The site on this bacterial carrier domain-containing protein poses a mixed chemical problem: its helices and loops present nonpolar side chains alongside polar backbone groups. An antibody must cover the former without leaving the latter buried and short of hydrogen-bond partners. All structures and binding effects described here are computational predictions, with no experimental measurement behind them.

Target sequence: MTQEEINQRLSQLFKTVFKQPDLEIAPEMTASDVEGWDSITHLDLITAVEGEFNIEINGFDVMGLQNVGDLEKLVARKLEE

Starting antibody Fv: VH: QVQLVQSGAEVKKPGSSVKVSCKASGGLFATDIFSWVRQAPGQGLEWMGWILLFDGDTNYAQKFQGRVIITADESSNTAYMELNSLKSEDTAVYYCAKSTLIFDPDSIYLEADGFDIWGQGTMVTVSS VL: DIVLTQTPLSLPVSLGDQASISCRSSQSVLNINGNNMLHWYLQKPGQSPKLLIYKASNRFSGVPDRFSGSGSGTDFTLKISRVEAEDLGVYFCSQTLQFSPITFGAGTKLELK

Co-folded model of the target and the binder:
């Protein structure tokens, strides 16, 4: 799966999870850039990402993320495993 | 306030297994983590692993990988730690401890807070 | 693994003394949010550990103000301004910056002279 495909699928997940059809993601984005992004919805997002890409994301992986770009990199890494 | 109550002391033979329970009273949240920490007699504290309640994901210290199984039953608010292939050096007090994932909106970084609630401990003695 | 080195390992005191315990980390425990993920616990004889200080300097609920934590990065200190009998026991530092594994210092035993 190309990095462009990962970005497009992840972008669609963000719009769905946060119910914001006009939301566009960027690598530097954090939770303060997205209305309704809190600890609970973050965990919901991670679960949605696991389902979308058919990957497993463990607690250590989740706790290492700093921004959306890190989440993209995590997805790419998990797909290559 | 949450309290953690553990199952009673156990005496085991080498090669057997033990399963210790840890029941939480009070409110638990999806962001809560149960850890298991042991202390051999006269020794320090050794983290064994944890379980994150929101999806049941576990993470184990490498030393225990393959011998420890940590589970949780959300319907009974109980976490479990099973340690297999027991040896005399596994003689210790086993603690469950609770921590919480804390979210800072200026990132998506989740930090694990310190262990704010500890169970009373379960003595497991392994002797022939 | 992050190694935590506590000094001293034994600290004999008289009641009313000031006590100071050091915890040195093999690498920084400062996270990207500016929090030092270093915590202090007291284990009294025959009891489970109890949280005293979280994130280097924050007193946990119910902890007397004679306990204070300080430091950043790799060097941390727990101070007791006036030791009372109930303060005797073993003090542990612990880090939660890394959780494979979470690690503890070896402990400092605070005991009467």
């Amino acid at each position: 799966m190309t990095q462009e495909e990962i970005n497009q699928r992840l972008s669609q997940l963000f719009k769905t999870v946060f119910k914001q059809p006009d939301l566009e993601i960027a690598p530097e984005m954090t939770a303060s850039d997205v209305e309704g992004w809190d600890s609970i919805t973050h965990l919901d997002l991670i679960t949605a990402v696991e389902g979308e890409f058919n990957i497993e994301i463990n607690g250590f992986d989740v706790m290492g993320l700093q921004n959306v770009g890190d989440l993209e990199k995590l997805v790419a890494r998990k797909l290559e495993e | 306030q949450v309290q953690l109550v553990q199952s009673g002391a156990e005496v085991k033979k080498p090669g057997s297994s033990v399963k210790v329970s840890c029941k939480a009273s009070g409110g638990l949240f999806a962001t809560d983590i149960f850890s298991w920490v042991r202390q051999a007699p006269g020794q320090g504290l050794e983290w064994m692993g944890w379980i994150l309640l929101f999806d049941g994901d576990t993470n184990y210290a490498q030393k225990f990988q393959g011998r420890v199984i940590i589970t949780a039953d959300e319907s009974s608010n109980t976490a479990y730690m099973e340690l297999n292939s027991l040896k005399s050096e596994d003689t210790a007090v086993y603690y469950c401890a609770k921590s919480t994932l804390i979210f800072d909106p200026d990132s998506i970084y989740l930090e694990a807070d310190g262990f704010d609630i500890w169970g009373q401990g379960t003595m497991v003695t392994v002797s022939s | 693994d992050i190694v935590l080195t506590q000094t001293p390992l034994s600290l004999p005191v008289s009641l009313g003394d000031q006590a100071s315990i050091s915890c040195r980390s093999s690498q920084s425990v400062l996270n990207i949010n500016g929090n030092n993920m270093l915590h202090w616990y007291l284990q009294k004889p025959g009891q489970s550990p109890k949280l005293l200080i979280y994130k280097a300097s924050n007193r946990f609920s119910g902890v007397p103000d004679r306990f204070s934590g300080s430091g950043s990065g790799t060097d941390f200190t727990l101070k007791i301004s006036r030791v009372e009998a109930e303060d005797l026991g073993v003090y542990f530092c612990s880090q939660t910056l890394q959780f494979s594994p979470i690690t503890f210092g070896a402990g400092t035993k605070l005991e009467l002279k």

Numbering runs sequentially along each chain and follows no antibody scheme. At the start, heavy-chain Phe103, Ile108 and Leu110 in CDR-H3 gather around target His42, while CDR-H2 reaches target Leu43, Asn58 and Met63. Light-chain Ile32 meets target Gln66, and light-chain Phe99 meets target Phe60 and Met63. Each variant is made from, and compared with, the best design so far, called the incumbent.

Heavy-chain Y109T improves predicted binding and is carried forward. Tyrosine lies against target Met63 and pairs its backbone with that of target Leu65. Threonine keeps the pairing and adds a side-chain hydrogen bond to the same backbone. That bond plausibly outweighs the Met63 packing lost both here and at heavy-chain Leu110.

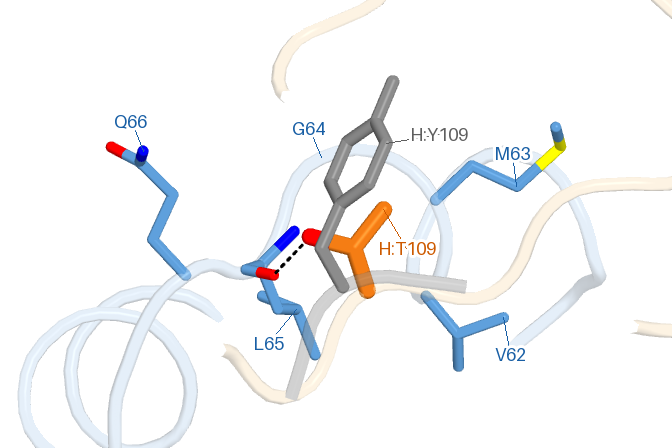
Heavy-chain Y109T beside target Met63 and Leu65, with the old side chain gray, the new one orange and target residues blue. The close-ups each come from a single predicted structure, whose polar contacts are dashed; some don't hold up in repeat predictions, and the text doesn't count them.

Heavy-chain F103S/D106S with light-chain I32V is computed to be unfavorable, and the incumbent stays. Heavy-chain Phe103 spans target Ala31, Trp37, Asp38, Ser39 and His42, whereas serine reaches only Ser39, hydrogen-bonding to its backbone. Heavy-chain Ser106 gains a backbone hydrogen bond to target Gln66, and light-chain Val32 shifts from Gln66 to target Gly64. Heavy-chain Ile108 also loses some packing, so the new polar contacts may not repay the lost coverage.

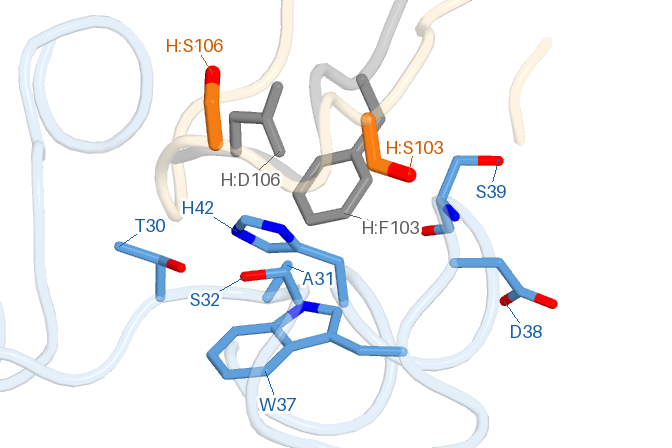
Heavy-chain F103S/D106S near target Ala31, Trp37, Ser39 and His42.

With heavy-chain I108Q, the antibody is far less likely to bind, by the model, and the edit is dropped. Isoleucine nestles among target Thr30, Ala31, Trp37, His42, Leu65, Gln66 and Asn67. The glutamine variant cannot be placed reliably, which suggests that a flexible polar amide is a poor substitute in these enclosed surroundings.

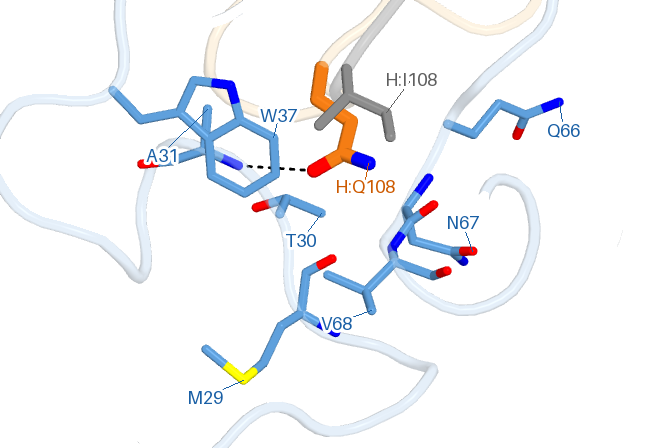
Heavy-chain I108Q among target Thr30, Ala31, Trp37 and Gln66.

Heavy-chain S107G/E111Q sharply reduces predicted binding and is discarded. Heavy-chain Ser107 rests against target Gln66, while heavy-chain Glu111 has no stable target contact. The variant's binding geometry is uncertain. Glycine may loosen the loop, or the lost charge may matter indirectly, but the edits are not separated.

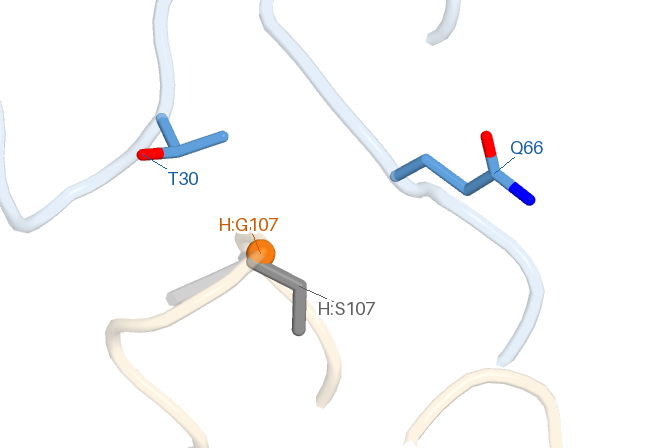
Heavy-chain S107G beside target Thr30 and Gln66.

Heavy-chain P105R is expected to help, and this variant becomes the incumbent. Proline offers only a main-chain hydrogen bond with target Ser32. Arginine retains it, lies against target Ala31 and Ser32, and hydrogen-bonds to the backbone of target Ala31, Val34 and Trp37. Its long, donor-rich side chain appears well matched to these carbonyls.

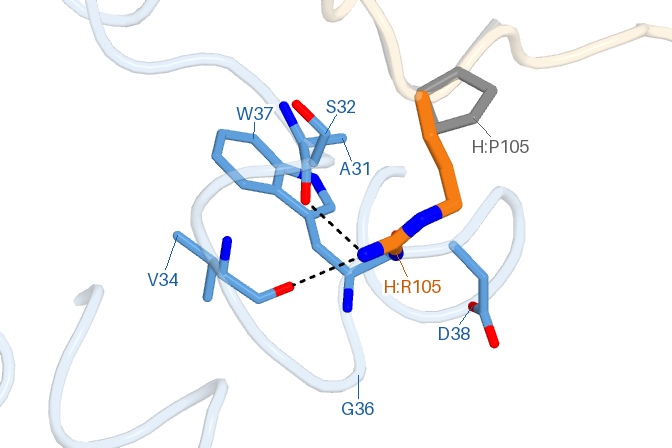
Heavy-chain P105R near target Ala31, Ser32, Val34 and Trp37.

Heavy-chain S107L is computed to be strongly unfavorable and is not kept. Like serine, leucine touches target Gln66 and pairs its backbone with target Ala31. The contacts therefore do not explain the loss, although the loop may accommodate extra bulk poorly.

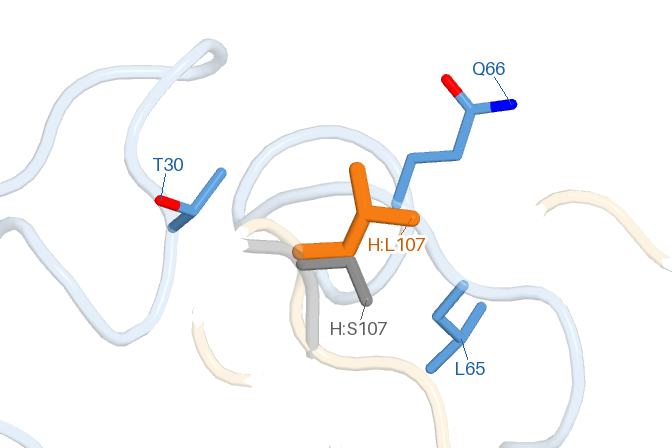
Heavy-chain S107L beside target Thr30, Leu65 and Gln66.

For heavy-chain D57T/F103L/S107T, predicted binding is improved, and all three edits enter the incumbent. Where aspartate had no lasting contact, heavy-chain Thr57 hydrogen-bonds to the backbone of target Gly59 and meets target Phe60. Heavy-chain Leu103 covers the same residues as phenylalanine and adds a backbone hydrogen bond to target Ser39, while heavy-chain Thr107 preserves serine's contacts. Elsewhere, heavy-chain Thr31 reaches target Ser39, and heavy-chain Leu110 pairs its backbone with target Met63. No single edit can be credited.

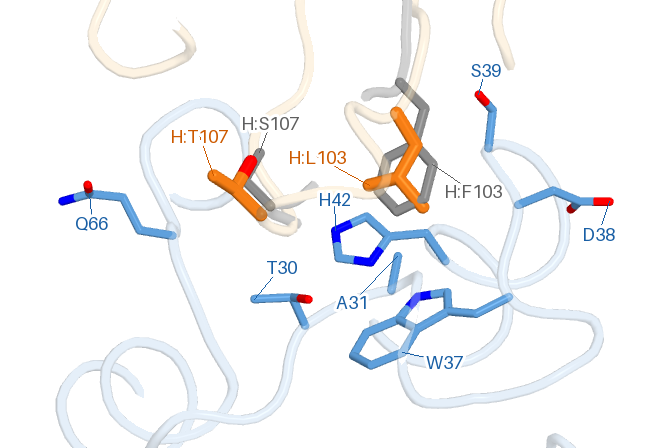
Heavy-chain F103L/S107T near target Ala31, Trp37, Ser39, His42 and Gln66.

Heavy-chain T31Y is expected to hurt, so threonine remains. This CDR-H1 threonine sits against target Ser39, whereas tyrosine only grazes target Leu43. The larger ring seems to give up a close fit without finding another.

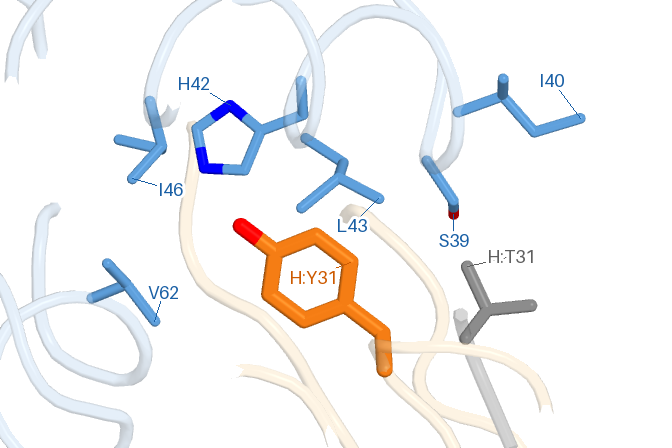
Heavy-chain T31Y near target Ser39, His42 and Leu43.

Heavy-chain I108L reduces predicted binding and is set aside. Leucine keeps most of isoleucine's neighbors but loses target Leu65 and the backbone pairing with target Gln66. Adjacent heavy-chain Thr107 also loses its hold on target Ala31 and Gln66, although other hydrogen bonds appear along the loop. Since the two side chains are isomers, shape probably matters here as well as hydrophobicity.

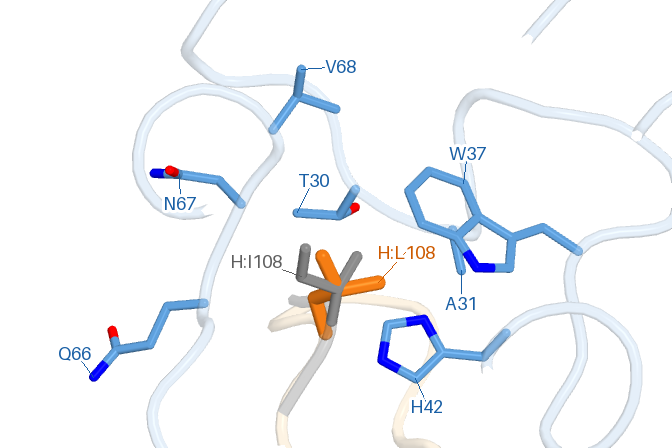
Heavy-chain I108L among target Ala31, Trp37, His42 and Gln66.

Heavy-chain T57N leaves predicted binding essentially unchanged, and the incumbent stands. Asparagine gives up threonine's contacts with target Gly59 and Phe60 and merely brushes target Glu56 and Asn58. Heavy-chain Leu110 also disengages from target Met63. New contacts may compensate, as light-chain Phe99 picks up Phe60 and heavy-chain Thr109 picks up Met63.

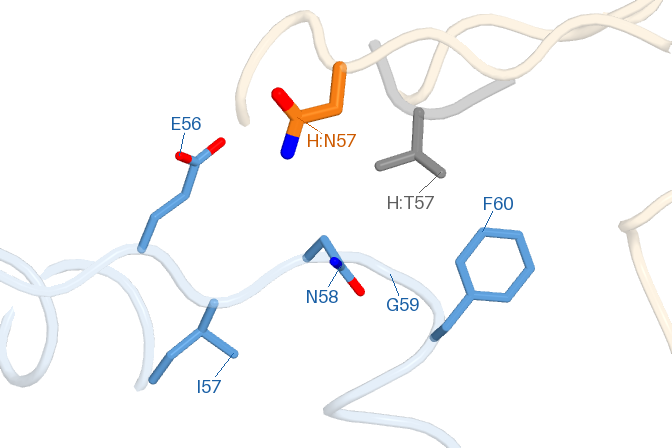
Heavy-chain T57N beside target Glu56, Asn58, Gly59 and Phe60.

Combining heavy-chain F54L/D104E with light-chain I32L makes binding much less likely, by the model, and the variant is rejected. Heavy-chain Leu54 still touches target Leu43 but lacks phenylalanine's contact with target Ile46. CDR-H2 also loses its hydrogen bonds to target Gly59 and some packing against target Phe60. Heavy-chain position 104 remains peripheral, and light-chain Leu32 gains contacts at target Gly64 and Gln66. A loosened CDR-H2 is a plausible cause, though no edit is isolated.

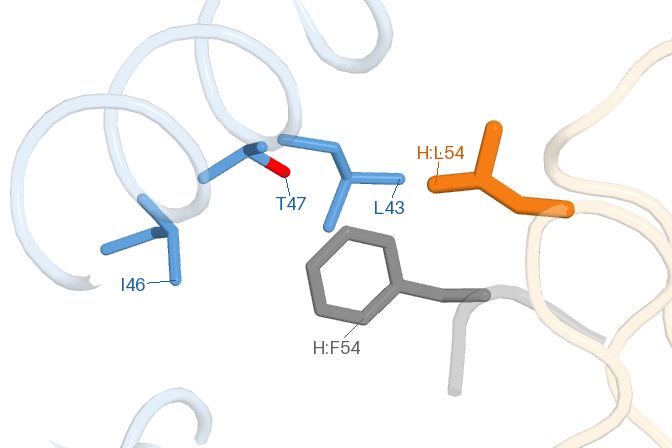
Heavy-chain F54L near target Leu43, Ile46 and Thr47.

Heavy-chain T107K is expected to hurt substantially and is not adopted. Lysine keeps threonine's contacts with target Ala31 and Gln66, but heavy-chain Leu110 loses its backbone bond with target Met63. So small a change hardly explains the result. Taken with the leucine variant, it suggests that position 107 tolerates large side chains poorly.

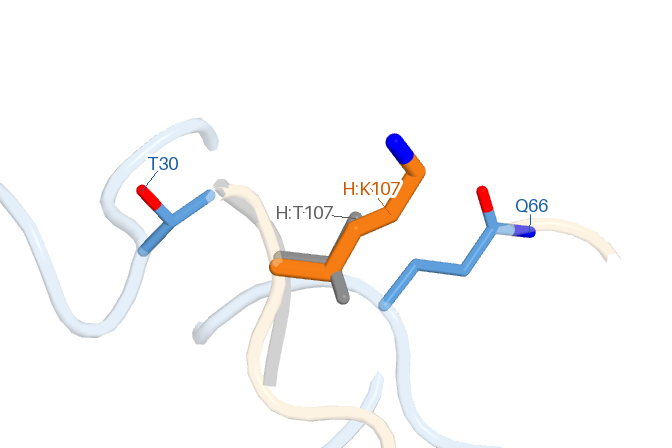
Heavy-chain T107K beside target Thr30 and Gln66.

Heavy-chain D106T with light-chain F99I is computed to be roughly neutral, leaving the incumbent in place. Either residue at heavy-chain position 106 only skims target Thr30 and Ser32, and light-chain Ile99 meets target Met63 as phenylalanine does. Neither the charge nor the aromatic ring appears essential.

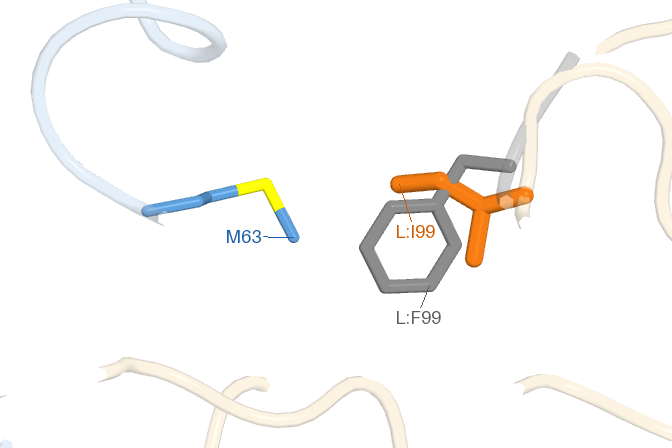
Light-chain F99I beside target Met63.

With heavy-chain F54M/L103G and light-chain I32L, predicted binding is greatly reduced, and none of the edits is kept. No dependable bound arrangement emerges. Glycine removes the side chain that covers target Trp37 and His42, a likely cost, but the residues facing target Leu43, Ile46 and Gln66 change at the same time.

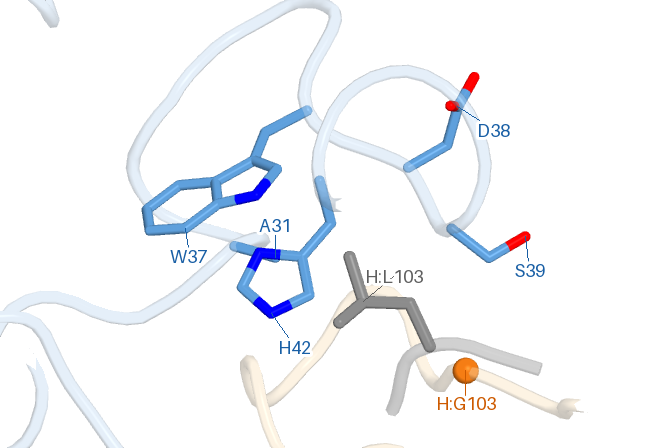
Heavy-chain L103G near target Ala31, Trp37, Asp38, Ser39 and His42.

Heavy-chain T58S/L103D/L110V is computed to be highly unfavorable and is dropped. Its interface cannot be modelled with confidence. Aspartate would put a negative charge beside target Trp37 and Asp38, and valine would shorten the side chain reaching target His42, Val62 and Met63. Either seems a likelier cause than the edit at heavy-chain Thr58, which scarcely reaches target Phe60.

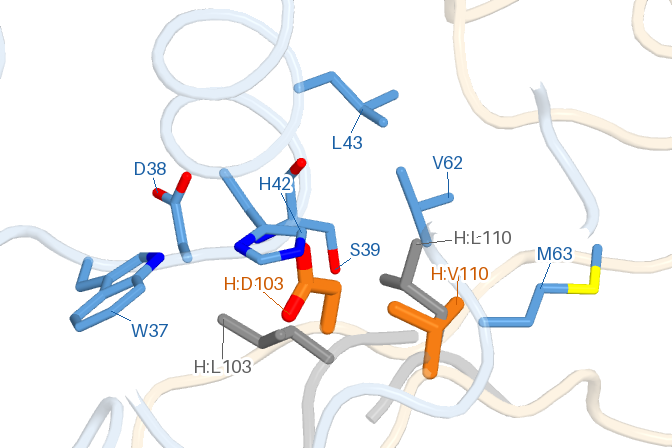
Heavy-chain L103D/L110V, laid onto the earlier design's pose, near target Trp37, Asp38, His42, Val62 and Met63.

The heavy-chain D106E/I108V/L110P variant is far less likely to bind, by the model, and the incumbent holds. Its placement is too uncertain to assign new contacts. Heavy-chain Asp106 is peripheral, but valine trims the well-surrounded heavy-chain Ile108. Proline at heavy-chain position 110 removes a backbone NH and constrains the loop where it pairs with target Met63. These effects may combine.

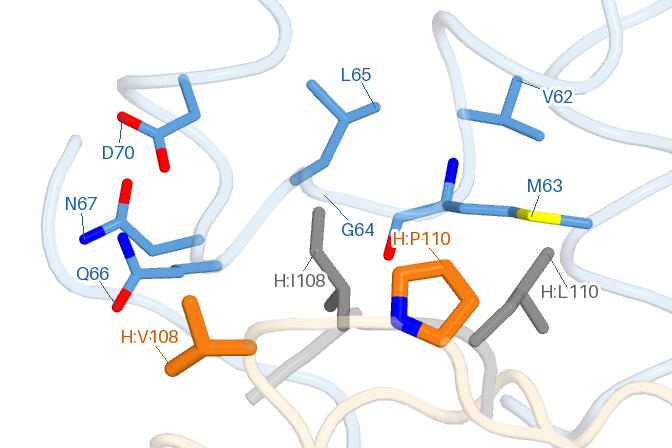
Heavy-chain I108V/L110P, superposed on the earlier design's pose, near target Val62, Met63, Leu65 and Gln66.

Heavy-chain D55F/L110M improves predicted binding and replaces the incumbent. Heavy-chain Phe55 trades aspartate's hydrogen bond to the target Gly59 backbone for packing across target Leu43, Ile57, Asn58, Gly59 and Val62. Heavy-chain Met110 keeps target His42 and Val62, extends to target Ser39 and Leu43, and moves its backbone bond from target Met63 to Val62. Heavy-chain Leu52 and Thr109 take over its packing against Met63, while heavy-chain Thr31 and Phe54 release target Ser39 and Ile46, respectively. Fuller burial of the nonpolar patch is a reasonable explanation, with the credit belonging to the pair.

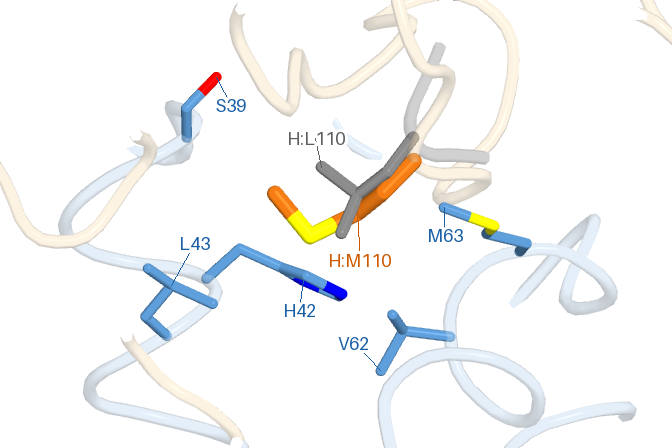
Heavy-chain L110M among target Ser39, His42, Leu43, Val62 and Met63.

The best design overall carries heavy-chain D55F/D57T/F103L/P105R/S107T/Y109T/L110M and an unchanged light chain. Its predicted binding is greatly improved over the start, and its interface is modelled with confidence.

Final sequence: VH: QVQLVQSGAEVKKPGSSVKVSCKASGGLFATDIFSWVRQAPGQGLEWMGWILLFFGTTNYAQKFQGRVIITADESSNTAYMELNSLKSEDTAVYYCAKSTLILDRDTITMEADGFDIWGQGTMVTVSS VL: DIVLTQTPLSLPVSLGDQASISCRSSQSVLNINGNNMLHWYLQKPGQSPKLLIYKASNRFSGVPDRFSGSGSGTDFTLKISRVEAEDLGVYFCSQTLQFSPITFGAGTKLELK

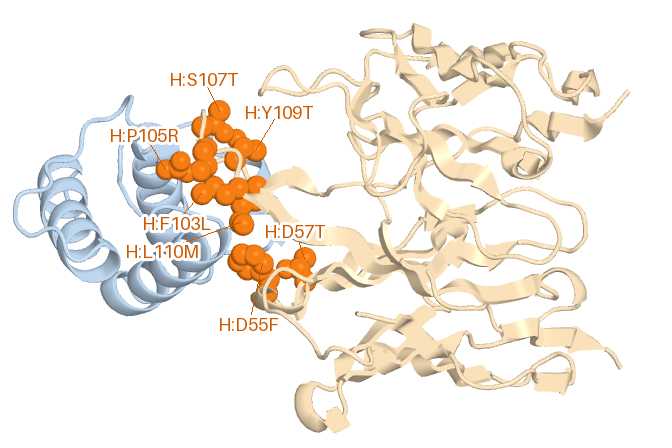
The whole final complex, with the target pale blue, the binder pale orange and side chains that differ from the start as orange spheres.

The predictions favor a binder whose CDR-H3 combines fitted nonpolar side chains with hydrogen bonds to the target backbone. Isoleucine is preferred at heavy-chain position 108, beside target Trp37 and His42. Substantial nonpolar residues flank it at heavy-chain positions 103 and 110, here leucine and methionine, though each is supported only in combination with other edits. The clearest individual gains come from heavy-chain Arg105 and Thr109, whose side chains engage the backbone around target Ala31 and Trp37 and at target Leu65, respectively. Heavy-chain position 107 suits a small serine or threonine.

In CDR-H2, the favored arrangement has heavy-chain Phe54 and Phe55 covering the region around target Leu43 and Val62, with heavy-chain Trp50 and Leu52 against target Met63. Heavy-chain positions 57 and 106 and light-chain position 99 appear more permissive. Within the heavy chain, the predictions argue against glutamine or even leucine at 108, long side chains at 107 and tyrosine at 31. On the weaker evidence of combined edits, they also discourage small or acidic residues at 103, glycine at 107, valine at 108, valine or proline at 110, and loss of the ring at 54.